# Mutating a nanobody against HypA

The target is HypA, a hydrogenase maturation nickel metallochaperone from an Acidimicrobiia bacterium.

Target sequence: MHEQSLVDDLVRKAKDAAFAEGATGVAGVHVTLGAMSHLSAEVLTEAFQRATHGSLLEGAELVIDVTSAIDDPHAQSVILTAVDVVV

Starting nanobody, numbered sequentially along the chain: QVQLVESGGGSVQAGGSLRLSCAASGRTISTFSVAWFRQAPGKERENVAVIRSGGGPTYYAESVKGRFTISRDNAKNTVYLQMNSLKPEDTAVYYCAAVGSYDNGVRVAIGGMYWGQGTQVTVSS

Folding the sequences together gives this model.
């Protein structure tokens, strides 16, 4: 599934950011979902929950901001913007 | 803008030592947390060590604890990874990353995290 590859990349980046801060956990993961994306917020959330099960990110909230801008160069993408860490 | 350049990689026999450097330019990184990561071919990127900003604590992966030491020299704007008692399983590309210190909310903006290009470490038996 194409969404699994996108989610795996997001999870990897979130883990790197958390480690770089010396965090012991992750409370939230913030993404922007392009308005022209073929993924729904629901599908993305379910894939995130599967990908984080049993890991440092398990239980983290996936916070999705859906852009309304059709002419945004990222309108068809999923972009990790921030990570809320626990230190 | 912060640019990070790793150096000090190379080939060494098992049991040997290497010191990696993560030299920063553009801004002082004394207020940044700096981490080392590594990635061997066909494996996931792995956490190695962290030194937090402001003389803060250090953290190590269990696989390197007691053998590796992370340190910082603010006068040279550089973070080091001293690697002792090297093993073949330490073979990887080593990357440094820096993220600015935040106290409030503990939110890491991805655009405020900087990465080096990596340096190869090869440990032969």
């Amino acid at each position: 599934m194409h969404e699994q590859s996108l989610v795996d990349d997001l999870v990897r980046k979130a883990k790197d950011a958390a480690f770089a801060e010396g965090a012991t956990g992750v409370a939230g993961v913030h993404v922007t979902l392009g308005a022209m994306s073929h993924l729904s917020a629901e599908v993305l959330t379910e894939a995130f929950q599967r990908a984080t099960h049993g890991s440092l990110l398990e239980g983290a909230e996936l916070v999705i901001d859906v852009t309304s801008a059709i002419d945004d160069p990222h309108a068809q993408s999923v972009i990790l913007t921030a990570v809320d860490v626990v230190v | 803008q912060v640019q990070l350049v790793e150096s000090g990689g190379g080939s060494v026999q098992a049991g040997g030592s290497l010191r990696l450097s993560c030299a920063a330019s553009g801004r002082t990184i004394s207020t940044f947390s700096v981490a080392w990561f590594r990635q061997a071919p066909g494996k996931e990127r792995e956490n190695v060590a962290v030194i937090r900003s402001g003389g803060g604590p250090t953290y190590y992966a269990e696989s390197v604890k007691g053998r590796f030491t992370i340190s910082r020299d603010n006068a040279k704007n550089t973070v080091y990874l001293q690697m002792n008692s090297l093993k073949p399983e330490d073979t990887a590309v080593y990357y440094c990353a820096a993220v600015g210190s935040y106290d409030n909310g503990v939110r890491v903006a991805i655009g405020g995290m900087y990465w080096g290009q990596g340096t190869q470490v090869t440990v032969s038996s």

All structures and mutation effects here are computer predictions, not measurements.

## Round 1: S101Y/V108P

Both mutations are in the nanobody's CDR3. S101 grazes target E21, while V108 packs against E21 and shares a backbone hydrogen bond with target V83. Predicted binding affinity following S101Y/V108P turns out much lower, so the starting design remains our reference.

No reliable pose emerges. Proline lacks a backbone NH and suits strand pairing poorly, which could disrupt the link to V83, but the tyrosine may also contribute.

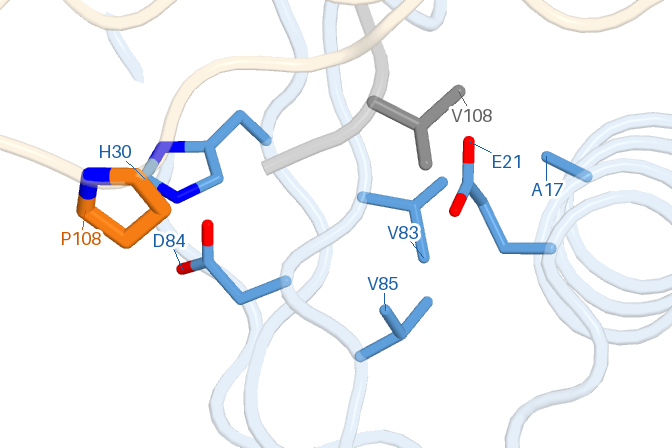
V108P laid onto the earlier pose near E21 and V83, with the old side chain gray, the new one orange and target residues blue. These views use one predicted model apiece and draw its polar contacts as dashes; the text goes by what most predictions agree on, which may be fewer bonds.

## Round 2: V99I

V99, in CDR3, rests against A20 and E21 at the end of a target helix. Assuming the binder acquires V99I, the complex is predicted to be far less stable.

The model cannot place this variant with confidence. Isoleucine adds just one carbon, which suggests there is little spare room against the helix.

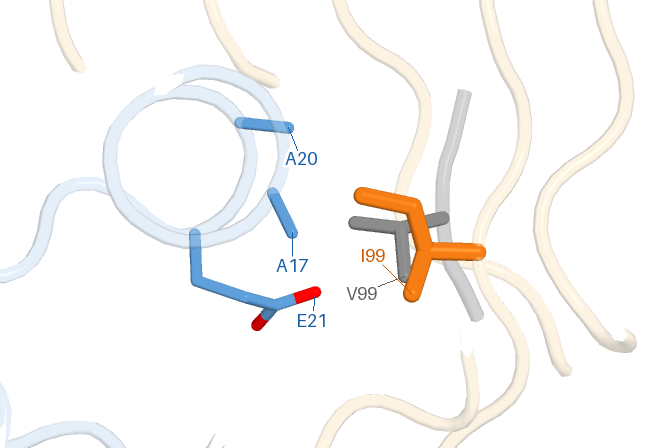
V99I with target residues A17, A20 and E21.

## Round 3: S33A/V34T

In CDR1, S33 lightly touches target A20 and E21, and V34 brushes A20. Computed for S33A/V34T: much weaker binding to the target.

Again the pose is uncertain, and such faint contacts do not explain the loss. Removing one hydroxyl and adding another might unsettle the nanobody's own packing.

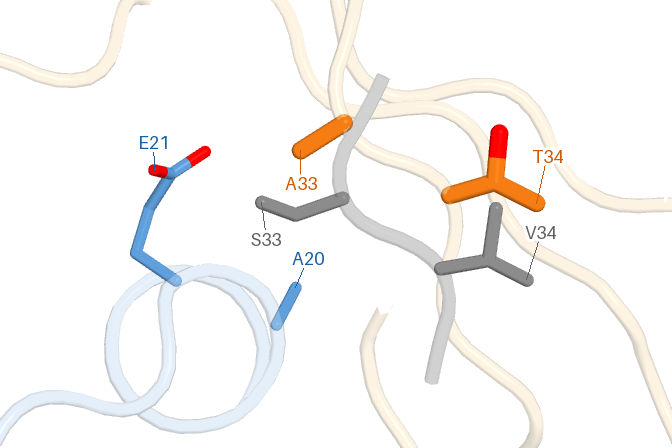
S33A/V34T with target residues A20 and E21.

## Round 4: R52S

R52, in CDR2, forms a salt bridge with target E21, hydrogen bonds to its backbone and leans on target V87. Predicted affinity following R52S turns out far lower.

There is no trustworthy pose to inspect. Serine has neither arginine's reach nor its charge, and either could matter here.

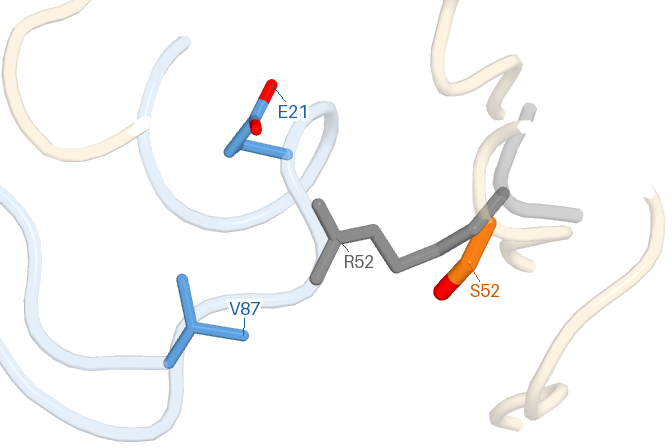
R52S with target residues E21 and V87.

## Round 5: I110V

I110, in CDR3, packs against L80 and T81 on a target strand and has a backbone hydrogen bond with T81. With I110V, the complex is predicted to be less stable.

Valine keeps those contacts and adds target A82. Binder S33 also gains packing and a hydrogen bond with target E21, and binder V50 meets target G22. These gains do not explain the decline, though the shorter side chain may fill its space less well.

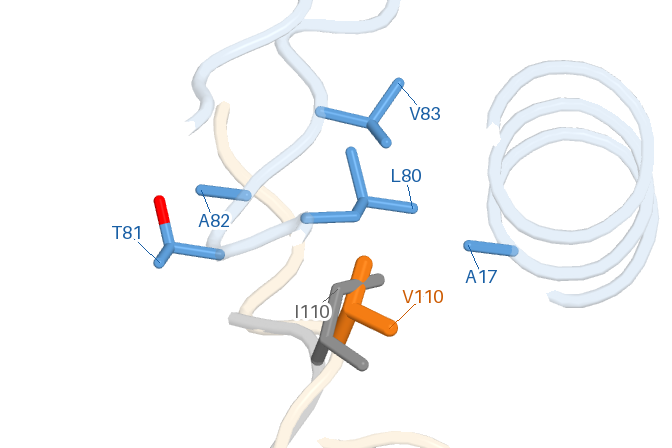
I110V with target residues including L80, T81 and A82.

## Round 6: V106N

V106, in CDR3, meets the target through a backbone hydrogen bond with V85. Computed for V106N: tighter binding to the target. This variant becomes the reference.

Asparagine keeps the same bond, so the contacts offer no clear explanation. A polar side chain may be more comfortable at this spot, or asparagine may favor the loop shape needed for pairing.

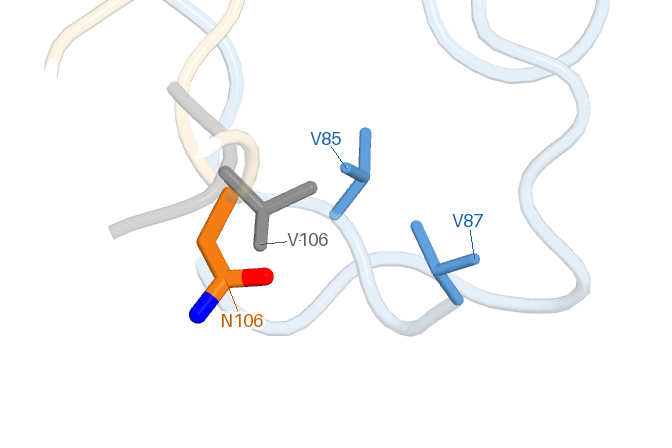
V106N with target residues V85 and V87.

## Round 7: M113N

In the reference, CDR3 residue M113 lies against A17 on the target helix. Predicted affinity following M113N turns out much lower.

The nanobody shifts, and N113 hydrogen bonds to target T32 and D65. CDR3 gains contacts along the target strand, but binder A35 loses target F19 and A20, and binder F37 loses target D16. Methionine's greasy side chain probably helps hold the nanobody on the helix.

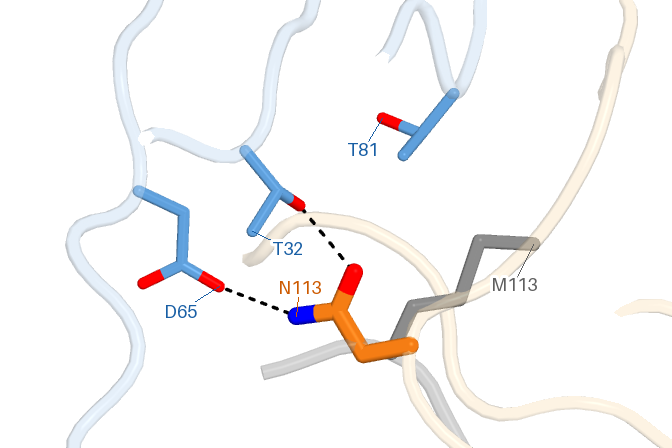
M113N with target T32, D65 and T81, the old binder laid onto the new pose.

## Round 8: V108I/I110L

Binder V108 and I110 pair with the backbone of target V83 and T81, respectively. V108 also packs on E21, and I110 on L80 and T81. Assuming the binder acquires V108I/I110L, the complex is expected to be less stable.

The backbone bonds survive. I108 additionally reaches target A17 and V85, and L110 reaches A82. Touching more residues need not mean fitting better, though we cannot tell which mutation is responsible.

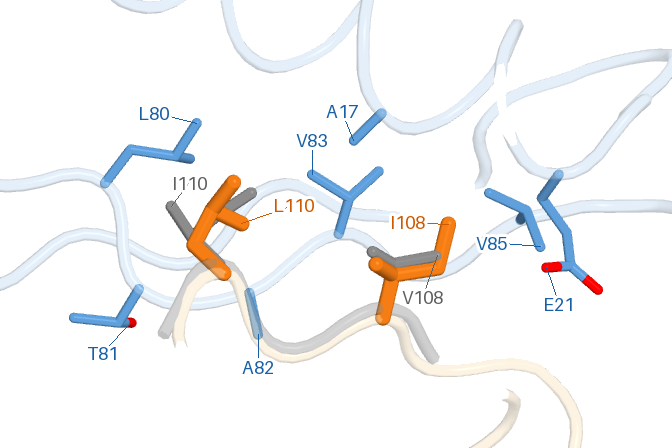
V108I/I110L with target residues including A17, E21, A82 and V85.

## Round 9: G105R

G105, in CDR3, only skims target E21 and V85. Computed for G105R: essentially unaltered binding. The reference stays.

Arginine just grazes V85 and forms no salt bridge. It probably points into solvent, where its size and charge matter little.

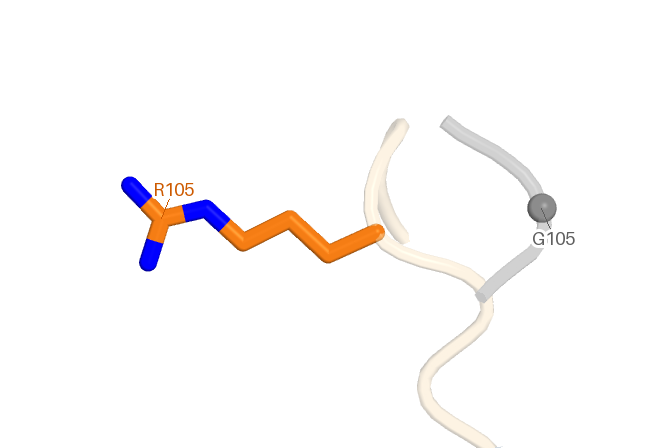
G105R, with the old binder laid onto the new pose and no target residue close enough to draw.

## Round 10: D103R/I110L

D103, in CDR3, has no consistent target contact, while I110 sits on target L80 and T81. Predicted affinity following D103R/I110L turns out far lower.

No convincing pose is found. I110L appeared in the milder loss of round 8, which casts suspicion on the charge reversal at 103, perhaps through the loop's shape. Neither mutation is tested alone, however.

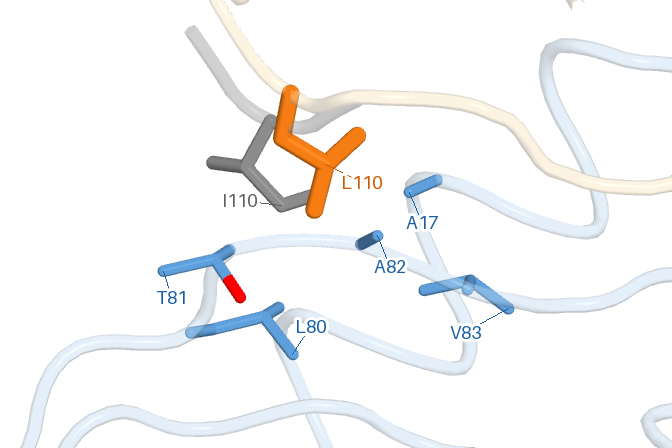
I110L with target residues including L80, T81 and A82.

## Round 11: A109F/I110M

A109, in CDR3, makes only glancing contact with target T81 and A82, and its neighbor I110 packs on L80 and T81. Assuming the binder acquires A109F/I110M, the complex is predicted to be more stable. Both mutations join V106N in the reference.

F109 now packs against A82. M110 keeps isoleucine's contacts, including the backbone bond, and extends to target A17. The ring may cover more of the strand while flexible methionine bridges strand and helix, but the credit belongs to the pair.

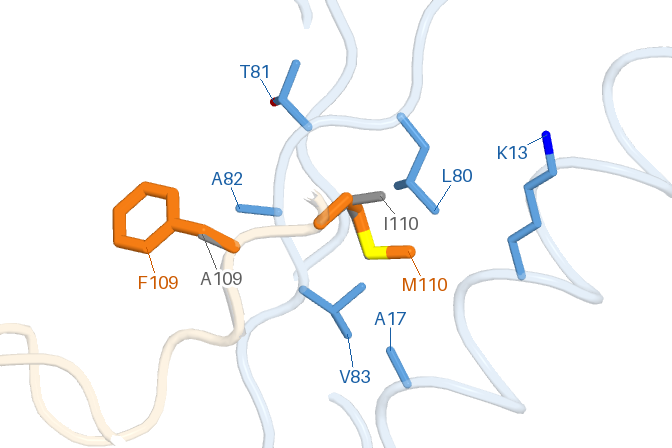
A109F/I110M with target residues including A17, L80, T81 and A82.

## Round 12: S101F/M113F

Binder S101 has no steady target contact in this reference, and M113 rests on target A17. Computed for S101F/M113F: much weaker binding.

F101 finds no lasting partner. F113 spreads over target D16, A17 and A20, while binder A35 and V50 lose target F19. A ring at 113 might pry at the helix, but either mutation could be the cause.

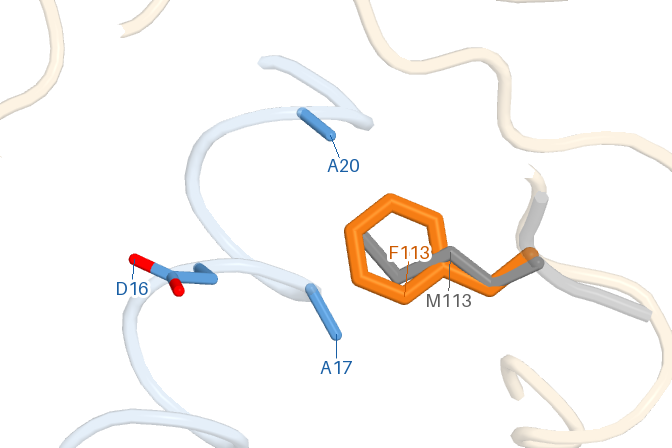
M113F with target residues D16, A17 and A20.

## Round 13: S101F

Here S101, which has no regular partner on the target, changes alone. Predicted affinity following S101F turns out much lower.

The ring makes no steady contact either, so the effect is probably indirect, perhaps through the shape of CDR3. Bulk here could also account for the losses in rounds 1 and 12, leaving V108P and M113F hard to judge.

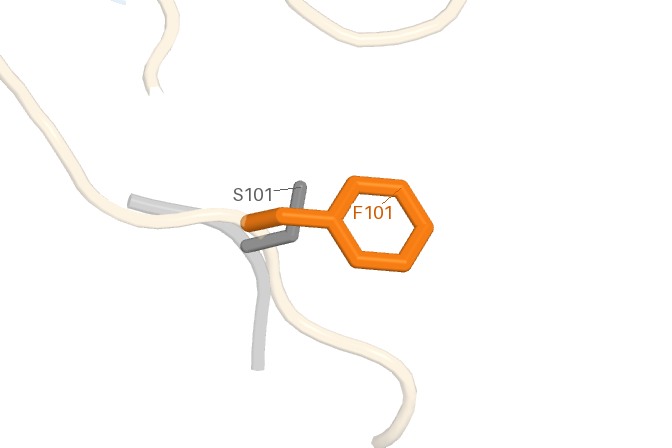
S101F, with no target residue close enough to draw.

## Round 14: R52H/N106L

In the current reference, binder R52 packs against target G22, without its earlier salt bridge. Binder N106 packs on target V85 and bonds to its backbone. With R52H/N106L, the complex is predicted to be far less stable.

H52 only brushes target E21 and G22. L106 keeps the backbone bond but loses the packing, and binder A35 and V50 let go of target F19. The hold on the helix appears to loosen, though this round cannot separate the mutations.

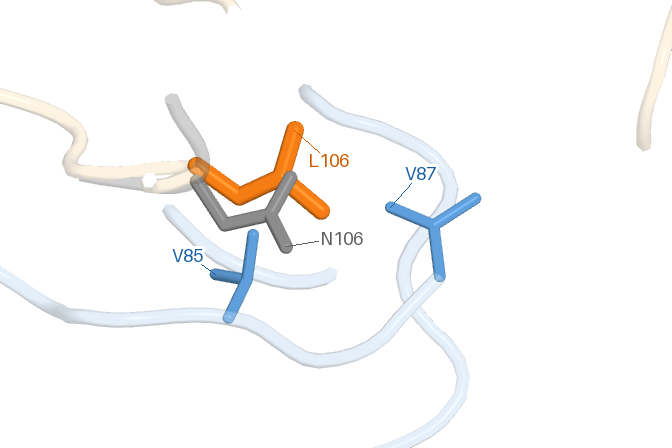
N106L with target residues V85 and V87.

## Round 15: V99I/R107A

Binder V99 packs on target A20. R107, in CDR3, lies across target H30 and A82, with a hydrogen bond to H30 and a salt bridge to D84. Computed for V99I/R107A: much weaker binding.

The pose cannot be determined reliably. Alanine cannot supply arginine's polar bonds, but V99I alone caused a large drop in round 2, so the cost of R107A is unknown.

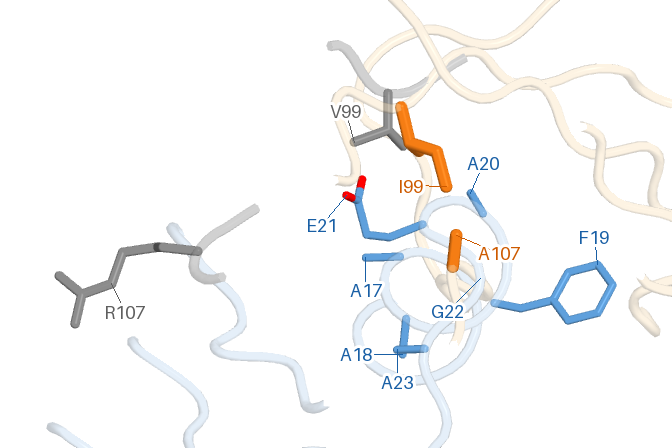
V99I/R107A laid onto the earlier pose, with target residues A17 through A23.

## Round 16: R52Q/R107Y

Binder R52 touches target G22, and R107 engages target H30, A82 and D84. Predicted affinity following R52Q/R107Y turns out far lower.

Q52 keeps G22 and hydrogen bonds to the backbone of target E21. Y107 packs on A82 and D84 but loses the salt bridge and H30. Binder N106 and F109 lose their packing, while V108 gains target V85. Losing the charge pair is a plausible cause, as is the change at 52.

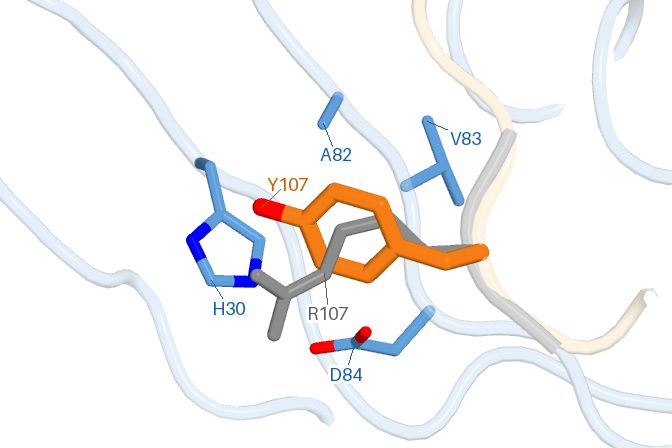
R107Y with target residues H30, A82, V83 and D84.

## Round 17: V50I/R52I

In CDR2, V50 packs against target F19, A20 and G22, and R52 also meets G22. Assuming the binder acquires V50I/R52I, the complex is expected to be much less stable.

I50 keeps F19 and A20 but loses G22, and I52 only skims E21 and G22. These branched side chains may fit the end of the helix poorly, although their separate effects are unresolved.

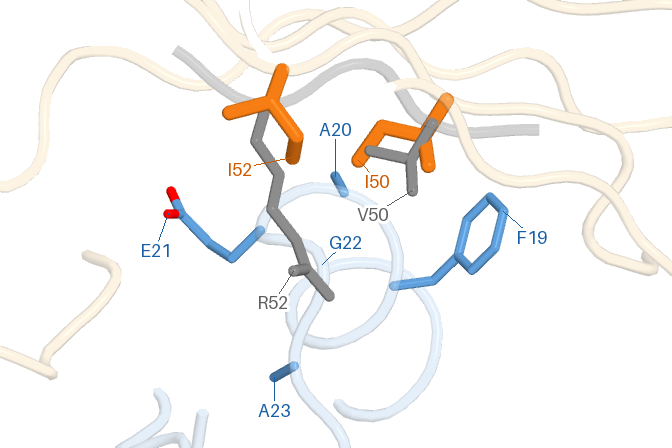
V50I/R52I with target residues F19 through A23.

## Round 18: M113S

This mutation returns to binder M113, which sits on target A17. Computed for M113S: much weaker binding.

As in round 7, the pose shifts and the new side chain hydrogen bonds to target T32 and D65. Binder G111 gains a backbone bond with target T81, but binder A35 and F37 lose the same helix contacts as before. This strengthens the inference that methionine helps anchor the pose.

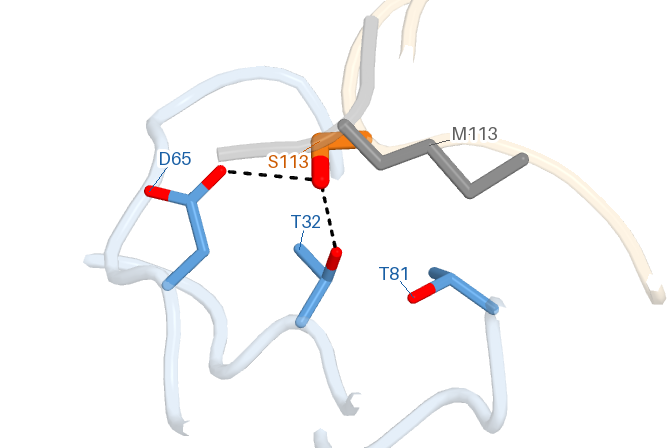
M113S with target T32, D65 and T81, the old binder laid onto the new pose.

## Round 19: R52H

Binder R52, resting on target G22, now changes to histidine alone. Predicted affinity following R52H turns out far lower.

H52 makes only faint contact with target E21 and G22, and binder A35 and V50 lose target F19. This reproduces much of round 14 without N106L. Since this reference has no salt bridge at 52 to lose, arginine's length and shape may matter beyond any charge pairing.

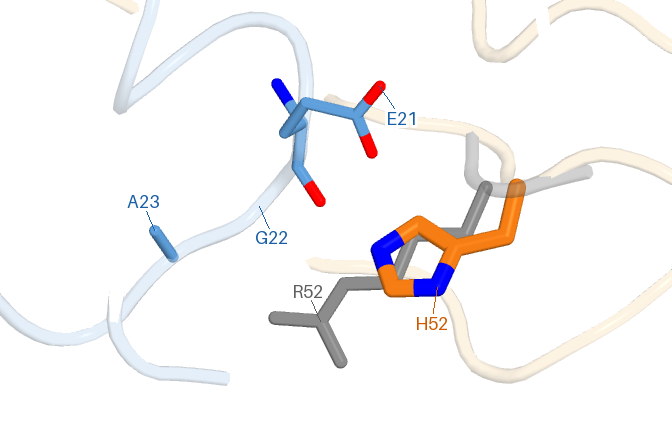
R52H with target residues E21, G22 and A23.

## What HypA wants from a binder

The best design carries V106N/A109F/I110M. It is predicted to bind far better than the start, with moderate confidence in its modelled interface.

Final sequence: QVQLVESGGGSVQAGGSLRLSCAASGRTISTFSVAWFRQAPGKERENVAVIRSGGGPTYYAESVKGRFTISRDNAKNTVYLQMNSLKPEDTAVYYCAAVGSYDNGNRVFMGGMYWGQGTQVTVSS

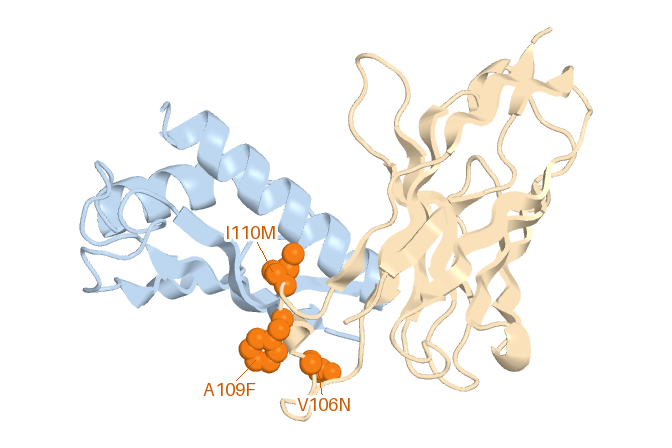
The final complex, with HypA pale blue, the nanobody pale orange and the changed side chains as orange spheres.

The predictions favor holding a target strand and helix together. Along the strand, binder positions 106, 108 and 110 pair with the backbone of target V85, V83 and T81. The favored side chains are asparagine at 106, valine at 108, and phenylalanine at 109 together with methionine at 110. Binder R107 complements target H30 and D84, though it is never changed alone.

On the helix, the predictions favor snug, mostly nonpolar packing. Binder A35, F37, N47 and V50 surround target F19, V99 meets A20, and M113 covers A17. Binder R45 and W115 engage target D16, by a salt bridge and by packing. Arginine is preferred at 52, beside target G22, where every variant with a replacement fares much worse.

The predictions argue against short polar residues at 113, shortening 110 to valine, enlarging 99 to isoleucine and placing an aromatic ring at 101. Extra contacts alone are a poor guide, especially when they come at the expense of the packing around target F19.